The target is the MPN domain of UPF0758 protein AB57_3420 from Acinetobacter baumannii.

Target sequence: SLHSSHLVLDYLRYELKGEKQEVFAVLCLDAELRKLHFKKLFFGSVQHCAVSVNQTLRYALQQHACQLVIAHNHPFGSPQPSPEDIKLTQQLEQACQLVEIRLLDHFIISPEGSFSFAEQQLL

Starting nanobody: EVQLVESGGGLVQPGGSLRLSCAASGFTFSSYAMSWVRQAPGKGLEWIGRINVIGLTTYNPSLQSLVTISRDNSKNTLYLQMNSLRAEDTATYYCARRKYFLFRMEYWGQGTTVTVSS

Predicted starting complex, target first:
Amino acid sequence: SLHSSHLVLDYLRYELKGEKQEVFAVLCLDAELRKLHFKKLFFGSVQHCAVSVNQTLRYALQQHACQLVIAHNHPFGSPQPSPEDIKLTQQLEQACQLVEIRLLDHFIISPEGSFSFAEQQLL
Amino acid sequence: EVQLVESGGGLVQPGGSLRLSCAASGFTFSSYAMSWVRQAPGKGLEWIGRINVIGLTTYNPSLQSLVTISRDNSKNTLYLQMNSLRAEDTATYYCARRKYFLFRMEYWGQGTTVTVSS
């Protein structure tokens, strides 16, 4: 069970460690915070606007997620979110609400550390 | 000590509007995302929405057209504007602050009661 933020963060660090490009991933959870599935959905530069709200929600619904954690890495540099990261997070949270999925957090993982949107009060 | 005190509730006619306030003290208000929730008589809690530290809002989709959340950091006050009120909006309304822990809210006010009736 992934019932605390540091357990979730440790898991995501493990899964995203060593990725040499930006990767956006989704962790699907049931109502009791058990892991249902984890998937790296999108690869490539953030400036390509590769992340699809539609495909993220489609995947989450296919896995019967009640709760969702999203994550991506910054292969180099700071884990601080870009303005695009903030906008995407807001869009995903609103979309999740429409289909009764709770977006719990968005983590950014980098060699310099990590950033939690929920801990930083951006969610 | 963290305190959240809601006010502005009362009796309002259907179709009316009301603005609720939440006075915050005991913490640095501008550093926290804040939420509104409500509880209709005999029902469970219903989340209304949240405003984050940069002013972005996310709403319960079923209430989105009826409510607007705002904050005034200079007054340590959270607001809920409600419009086009209906009888089903009768409830006790609470403001809440989320704790560091991802999965639970930490602090609630005592609530302010809104009654919508003819």
């Amino acid at each position: 069970s992934l019932h605390s933020s540091h357990l979730v963060l440790d898991y995501l660090r493990y899964e995203l460690k060593g990725e040499k490009q930006e990767v956006f991933a989704v962790l699907c959870l049931d109502a009791e915070l058990r892991k249902l599935h984890f998937k790296k959905l999108f690869f490539g530069s953030v400036q390509h606007c590769a992340v699809s709200v539609n495909q993220t929600l489609r995947y989450a619904l296919q896995q019967h997620a009640c709760q969702l954690v999203i994550a991506h890495n910054h292969p180099f540099g700071s884990p601080q979110p870009s303005p695009e990261d903030i906008k995407l997070t807001q869009q995903l949270e609103q979309a999740c609400q429409l289909v009764e999925i709770r977006l719990l957090d968005h983590f950014i993982i980098s060699p310099e550390g990590s950033f939690s949107f929920a801990e930083q009060q951006l969610l | 000590e963290v305190q959240l005190v809601e006010s502005g509730g009362g009796l309002v006619q259907p179709g009316g509007s009301l603005r609720l306030s939440c006075a915050a003290s005991g913490f640095t208000f501008s550093s926290y995302a804040m939420s509104w929730v409500r509880q209709a008589p005999g029902k469970g809690l219903e989340w209304i929405g949240r405003i984050n530290v940069i002013g972005l809002t996310t709403y319960n989709p079923s209430l989105q057209s009826l409510v607007t959340i705002s904050r005034d950091n200079s007054k340590n006050t959270l607001y809920l504007q409600m419009n086009s009120l209906r009888a089903e909006d009768t409830a006790t309304y609470y403001c809440a602050r989320r704790k560091y822990f991802l999965f639970r809210m930490e602090y609630w006010g005592q609530g302010t009661t809104v009654t919508v009736s003819s």

All structures and effects described here are computed predictions, untested by experiment.

The first mutant makes Tyr32→Val/Asn52→Asp in the starting nanobody, our initial template (each chain is numbered sequentially). Tyr32 in CDR1 rests against target Gln121, while Asn52 in CDR2 touches target Leu122 and hydrogen-bonds to its backbone. Predicted affinity falls sharply, and no reliable binding mode emerges. Aspartate lacks asparagine's hydrogen-bond donor, which may matter, but either mutation could be responsible.

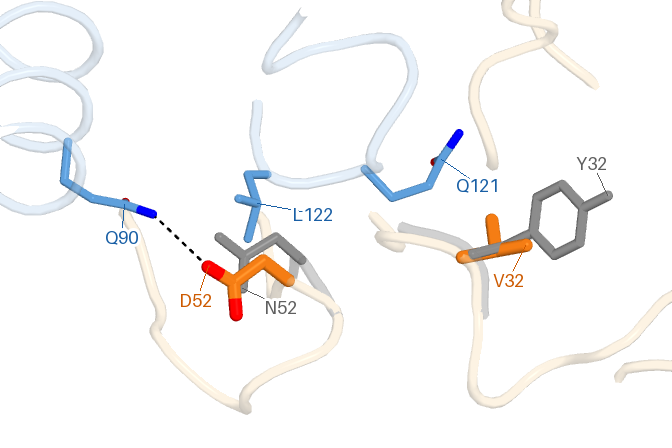
Tyr32→Val/Asn52→Asp near target Gln90, Gln121 and Leu122, with old side chains gray, new ones orange and target residues blue. Each close-up shows one of several predicted models, with close polar atoms joined by dashes; the text goes by what most predictions agree on, which may be fewer bonds.

Arg50→Gly/Asn52→Val changes Asn52 along with the CDR2 arginine that forms a salt bridge to target Glu93 and lies against target Leu123. Computed binding goes down steeply. The nanobody cannot be placed with confidence, plausibly because neither new side chain can make the old polar bonds.

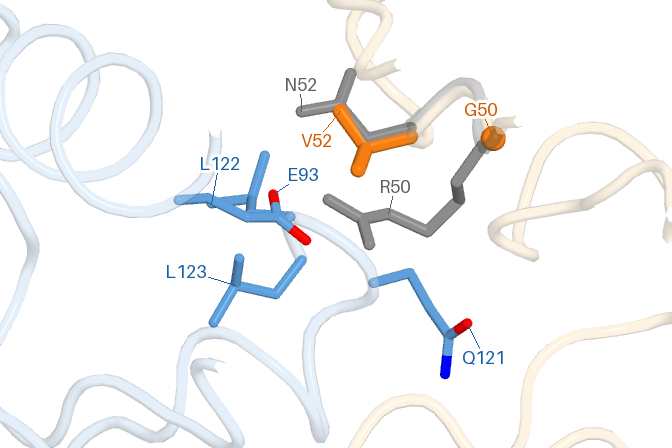
Arg50→Gly/Asn52→Val laid onto the template's pose, with target Glu93, Gln121, Leu122 and Leu123.

Val53→Ile/Thr58→Leu also alters CDR2. Val53 shares a backbone hydrogen bond with target Gln121; Thr58 touches target Glu93 and Gln94, hydrogen-bonding to the former. Predicted binding is stronger, and this mutant becomes the template. Ile53 keeps the backbone bond and also reaches target Leu122, while Leu58 gives up its hydrogen bond but stays against both helix residues. Extra nonpolar contact at either position may explain the gain.

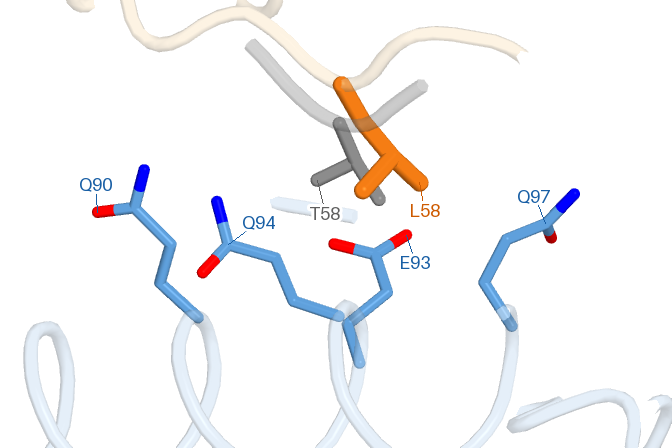
Thr58→Leu beside target Gln90, Glu93, Gln94 and Gln97.

Tyr32→Ser/Phe101→Gln replaces two aromatic rings. Tyr32 now only grazes target Gln121, whereas Phe101 in CDR3 sits against target Ser4, Ser5, Val8 and Leu104. The mutant is inferior by the score. Ser32 still grazes its neighbor, but Gln101 finds no stable partner, suggesting that the partly hydrophobic patch prefers the ring.

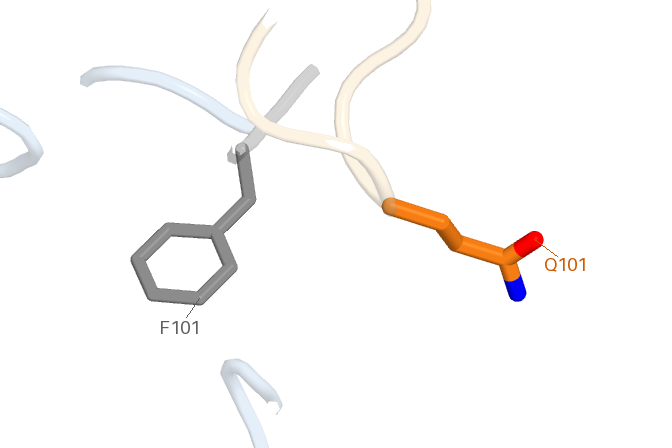
Phe101→Gln, with the template laid onto the mutant's pose.

Tyr100→Gly removes a CDR3 side chain that hydrogen-bonds to target Ser5 and contacts target Ala118 and Glu119. Predicted affinity rises, and the mutation joins the template. Gly100 merely brushes target Ala118, Glu119 and Gln121, so contacts do not explain the gain. Perhaps glycine lets the loop adopt a less strained shape.

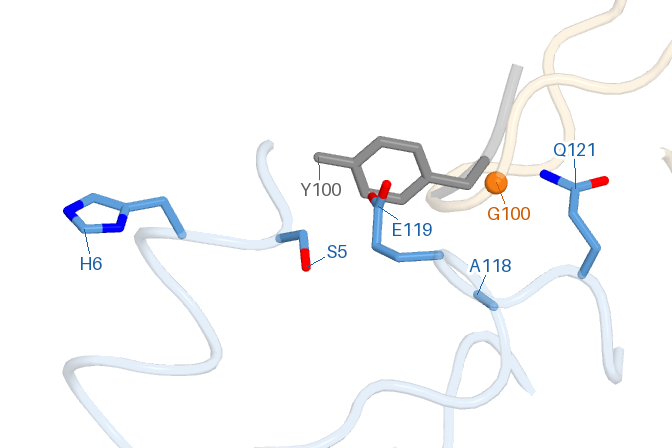
Tyr100→Gly among target Ser5, His6, Ala118, Glu119 and Gln121.

Further along CDR3, Leu102→Gly removes a side chain lying against target Leu33 and Leu104. Computed binding goes down. Gly102 only skims target Arg102 and Leu104; binder Ile53 also loses its bond to target Gln121, and binder Phe101 leaves target Val8. Lost packing and a looser loop are both plausible causes.

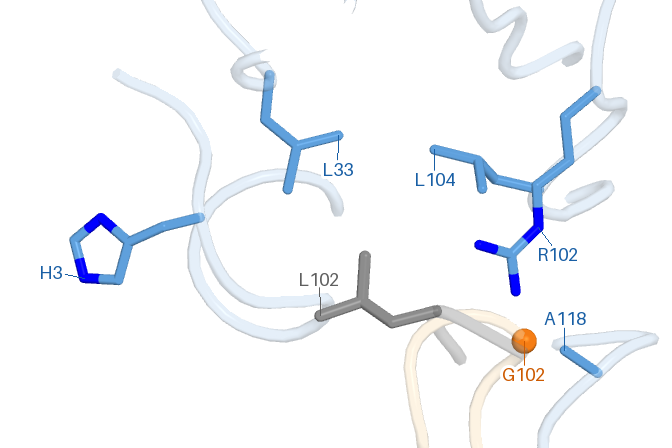
Leu102→Gly with target His3, Leu33, Arg102, Leu104 and Ala118.

Arg50→His/Arg98→Asn exchanges the salt-bridge partner of target Glu93 and a CDR3 arginine in light contact with target Gln121 and Leu123. Predicted binding is much weaker, with no dependable model of the complex. Short, mostly neutral histidine probably cannot maintain the bridge, although Asn98 may contribute.

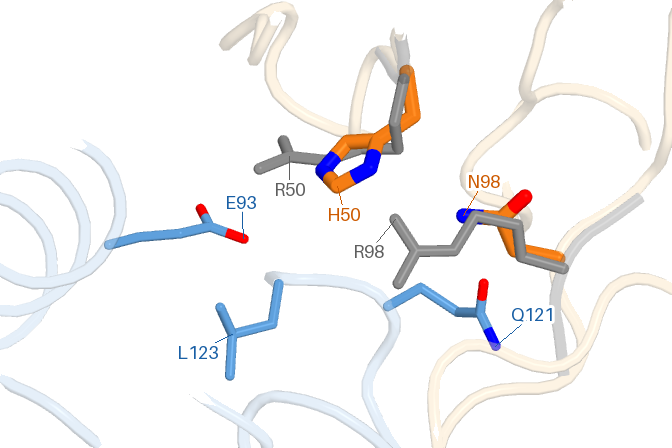
Arg50→His/Arg98→Asn near target Glu93, Gln121 and Leu123.

Leu58→Thr/Gly100→Ser restores threonine against target Glu93 and Gln94 and adds a side chain where glycine brushes target Ala118, Glu119 and Gln121. The pair is computed to be highly unfavorable. Thr58 regains its hydrogen bond, but Ser100 makes no lasting contact, and binder Phe101 leaves target Ser4 and Val8. A shift in CDR3, the loss of leucine's bulk, or both may outweigh the recovered bond.

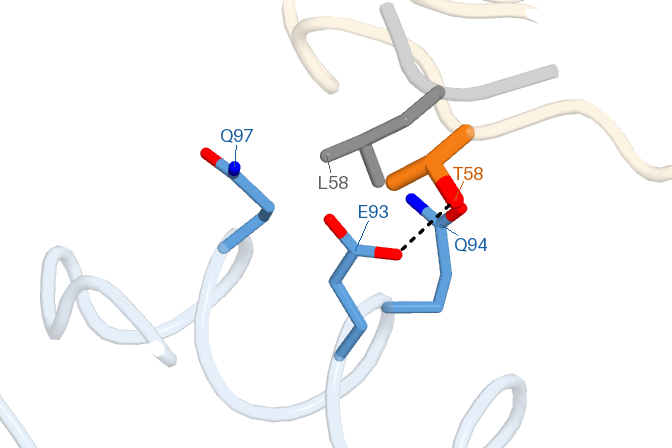
Leu58→Thr beside target Glu93, Gln94 and Gln97.

Ile54→Leu/Leu102→Pro changes a CDR2 residue touching target Leu122 and the CDR3 leucine against target Leu33 and Leu104. Computed binding goes up, and both mutations enter the template. Leu54 keeps the same partner. Pro102 stays on target Leu33 and makes a backbone hydrogen bond to target Arg102, while the backbone of binder Thr57 gains one to target Gln94. Proline may hold CDR3 in a suitable shape, though its effect is not isolated here.

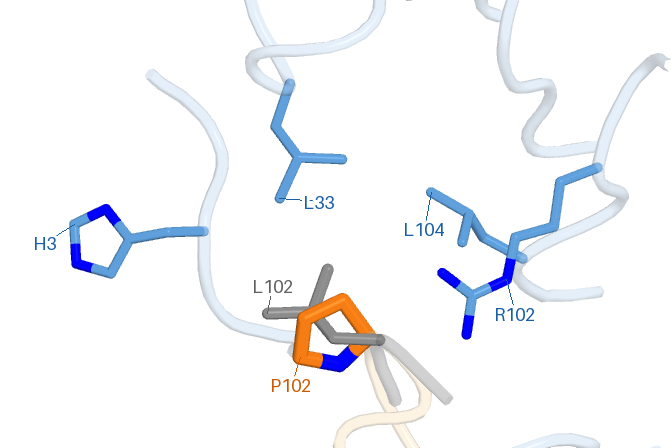
Leu102→Pro with target His3, Leu33, Arg102 and Leu104.

Tyr59→His alters a CDR2 residue that just reaches target Gln97. Predicted affinity is essentially unchanged, so the template keeps tyrosine. Histidine makes the same marginal contact, suggesting that neither ring contributes much.

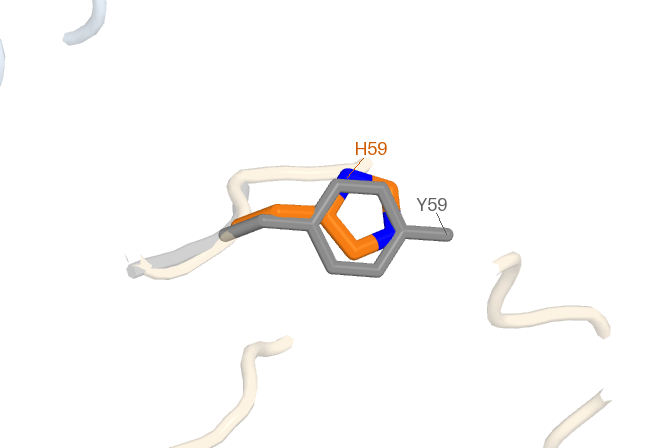
Close-up of Tyr59→His.

Arg50→Trp/Pro102→Leu replaces the arginine paired with target Glu93 and the proline meeting target Leu33 and Arg102. By the score, this mutant is far inferior, and its placement is uncertain. Since earlier templates accommodate Leu102, suspicion falls mainly on the bulky, uncharged tryptophan.

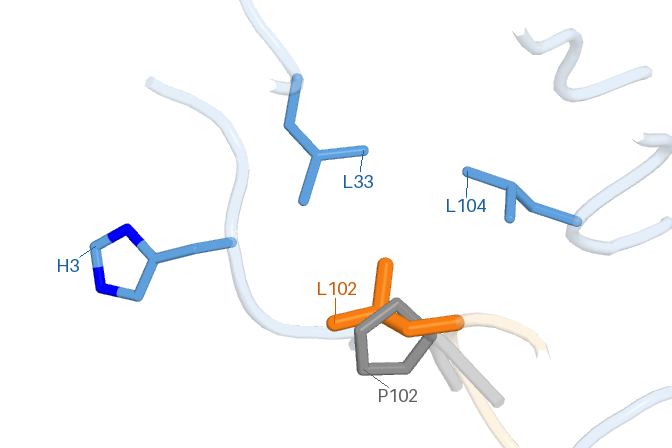
Pro102→Leu near target His3, Leu33 and Leu104.

Pro102→Gln changes only that proline, with its contact to target Leu33 and backbone bond to target Arg102. Predicted affinity falls a long way. Gln102 has no persistent partner, and the bond from binder Ile53 to target Gln121 disappears too. A flexible polar residue probably suits neither the loop's shape nor the nearby target leucines.

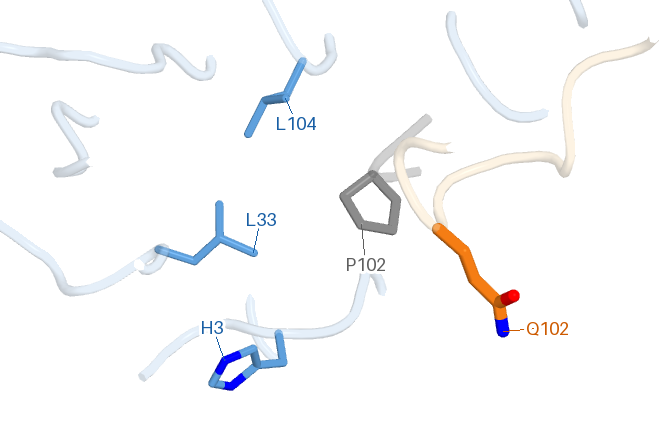
Pro102→Gln near target His3, Leu33 and Leu104.

In Arg98→Tyr/Phe101→Thr, the outgoing arginine hydrogen-bonds to the backbone of target Leu123 but sits near the like charge of target Arg102. The phenylalanine covers target Ser4, Ser5, Val8, Leu104 and Asp105, and its backbone bonds to target Glu119. Predicted binding is far weaker. Tyr98 only grazes target Gln121 and Leu123, and Thr101 hardly reaches target Ala118. Any relief of charge repulsion seems outweighed by the lost contacts.

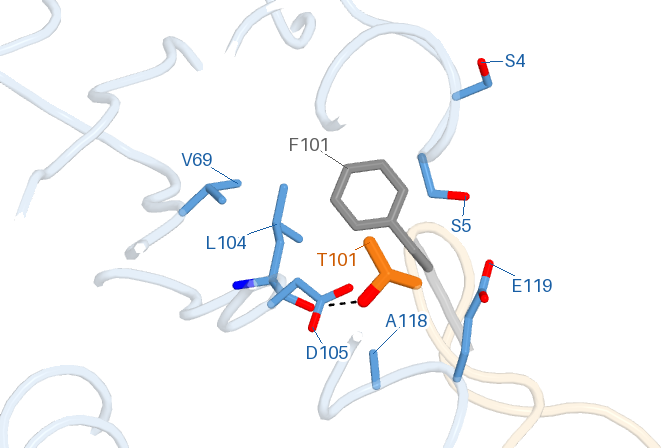
Phe101→Thr among target Ser4, Ser5, Val69, Leu104, Asp105, Ala118 and Glu119.

Arg50→Tyr/Tyr59→Lys changes the arginine bridging to target Glu93 and the tyrosine skimming target Gln97. The combination is computed to be unfavorable. Tyr50 hydrogen-bonds to target Glu93 and still touches target Leu123, while the Lys59 backbone bonds to target Gln97. A neutral hydrogen bond may partly replace the salt bridge, which would fit a milder loss than in the other Arg50 mutants.

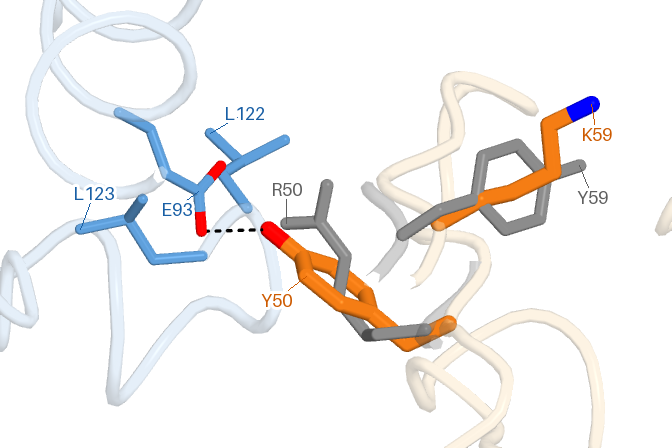
Arg50→Tyr/Tyr59→Lys with target Glu93, Leu122 and Leu123.

Ser31→Arg lengthens a CDR1 residue in faint contact with target Gln121. Computed binding holds about level, and the template stays. Arginine's contact is just as faint, so its charge apparently finds no partner.

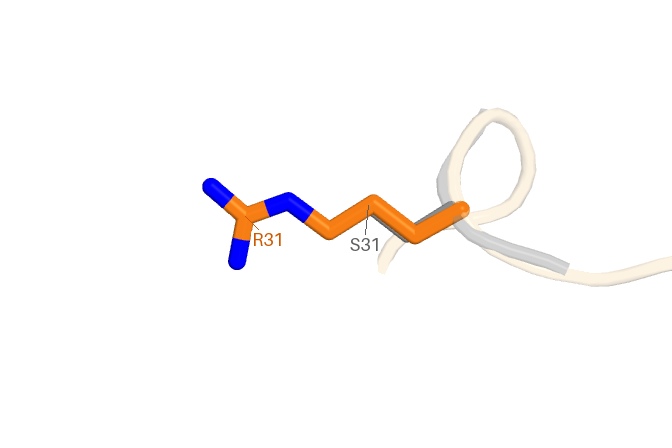
Close-up of Ser31→Arg.

Asn52→Phe puts a ring in place of the amide bonded to the backbone of target Leu122. Predicted affinity falls steeply, and no convincing complex forms. This single mutation shows the position's sensitivity. Like aspartate and valine, phenylalanine has no side-chain hydrogen-bond donor, a likely common cause.

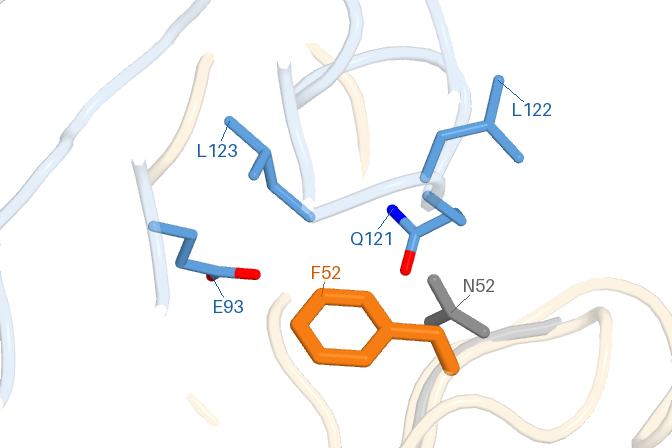
Asn52→Phe laid onto the template's pose, with target Glu93, Gln121, Leu122 and Leu123.

Ser31→Asn places an amide where serine brushes target Gln121. The score hardly moves, and serine is retained. Asparagine makes the same slight contact, consistent with a tolerant position at the rim.

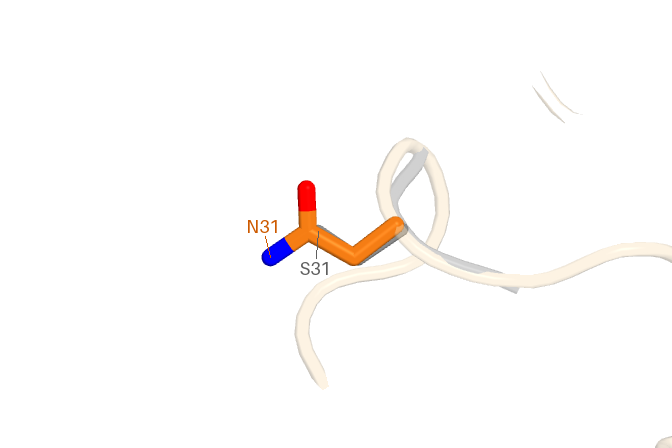
Close-up of Ser31→Asn.

Tyr32→Phe/Pro102→Gly removes the hydroxyl from the ring against target Gln121 and replaces the proline engaging target Leu33 and Arg102. Predicted binding is weaker. Phe32 preserves its contact, but Gly102 only skims target Leu104. Binder Phe101 loses its bond to target Glu119, and binder Phe103 leaves target Ala118 and Leu123, pointing to a loosened CDR3 as the likelier cause.

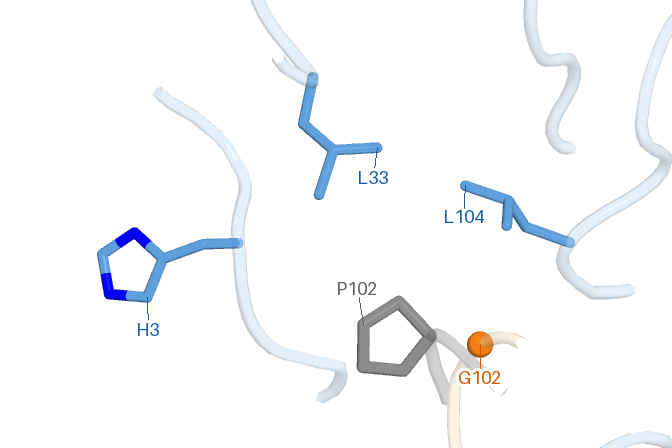
Pro102→Gly near target His3, Leu33 and Leu104.

The best design overall carries Val53→Ile/Ile54→Leu/Thr58→Leu/Tyr100→Gly/Leu102→Pro. Its predicted binding is far stronger than the starting nanobody's, and its interface is modelled with moderate confidence.

Final sequence: EVQLVESGGGLVQPGGSLRLSCAASGFTFSSYAMSWVRQAPGKGLEWIGRINILGLTLYNPSLQSLVTISRDNSKNTLYLQMNSLRAEDTATYYCARRKGFPFRMEYWGQGTTVTVSS

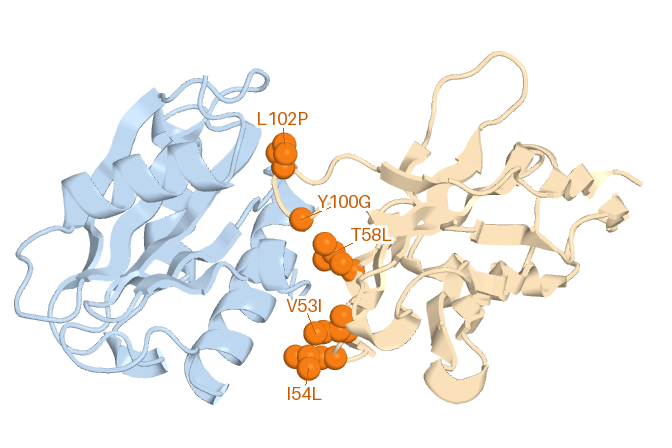
The final complex, with the target pale blue, the binder pale orange and side chains that differ from the start as orange spheres.

Against this target, the predictions favor two polar anchors in the binder's CDR2: a long, positive Arg50 for target Glu93 and a compact hydrogen-bonding Asn52 for the backbone of target Leu122. Around them, they favor aliphatic side chains, with Ile53 and Leu54 along target Gln121 and Leu122, and Leu58 on the target helix bearing Glu93, Gln94 and Gln97, although none of these three is assessed alone.

In CDR3, the predictions favor glycine at 100, an aromatic Phe101 over the patch around target Val8 and Leu104, and a rigid Pro102 against target Leu33. Binder Arg98 and Phe103 flank them, both reaching target Leu123. The substitutions tried singly at binder positions 31 and 59 offer no computed gain. The changes to avoid are replacing either CDR2 anchor, putting polar side chains at 101 or 102, and introducing glycine at 102.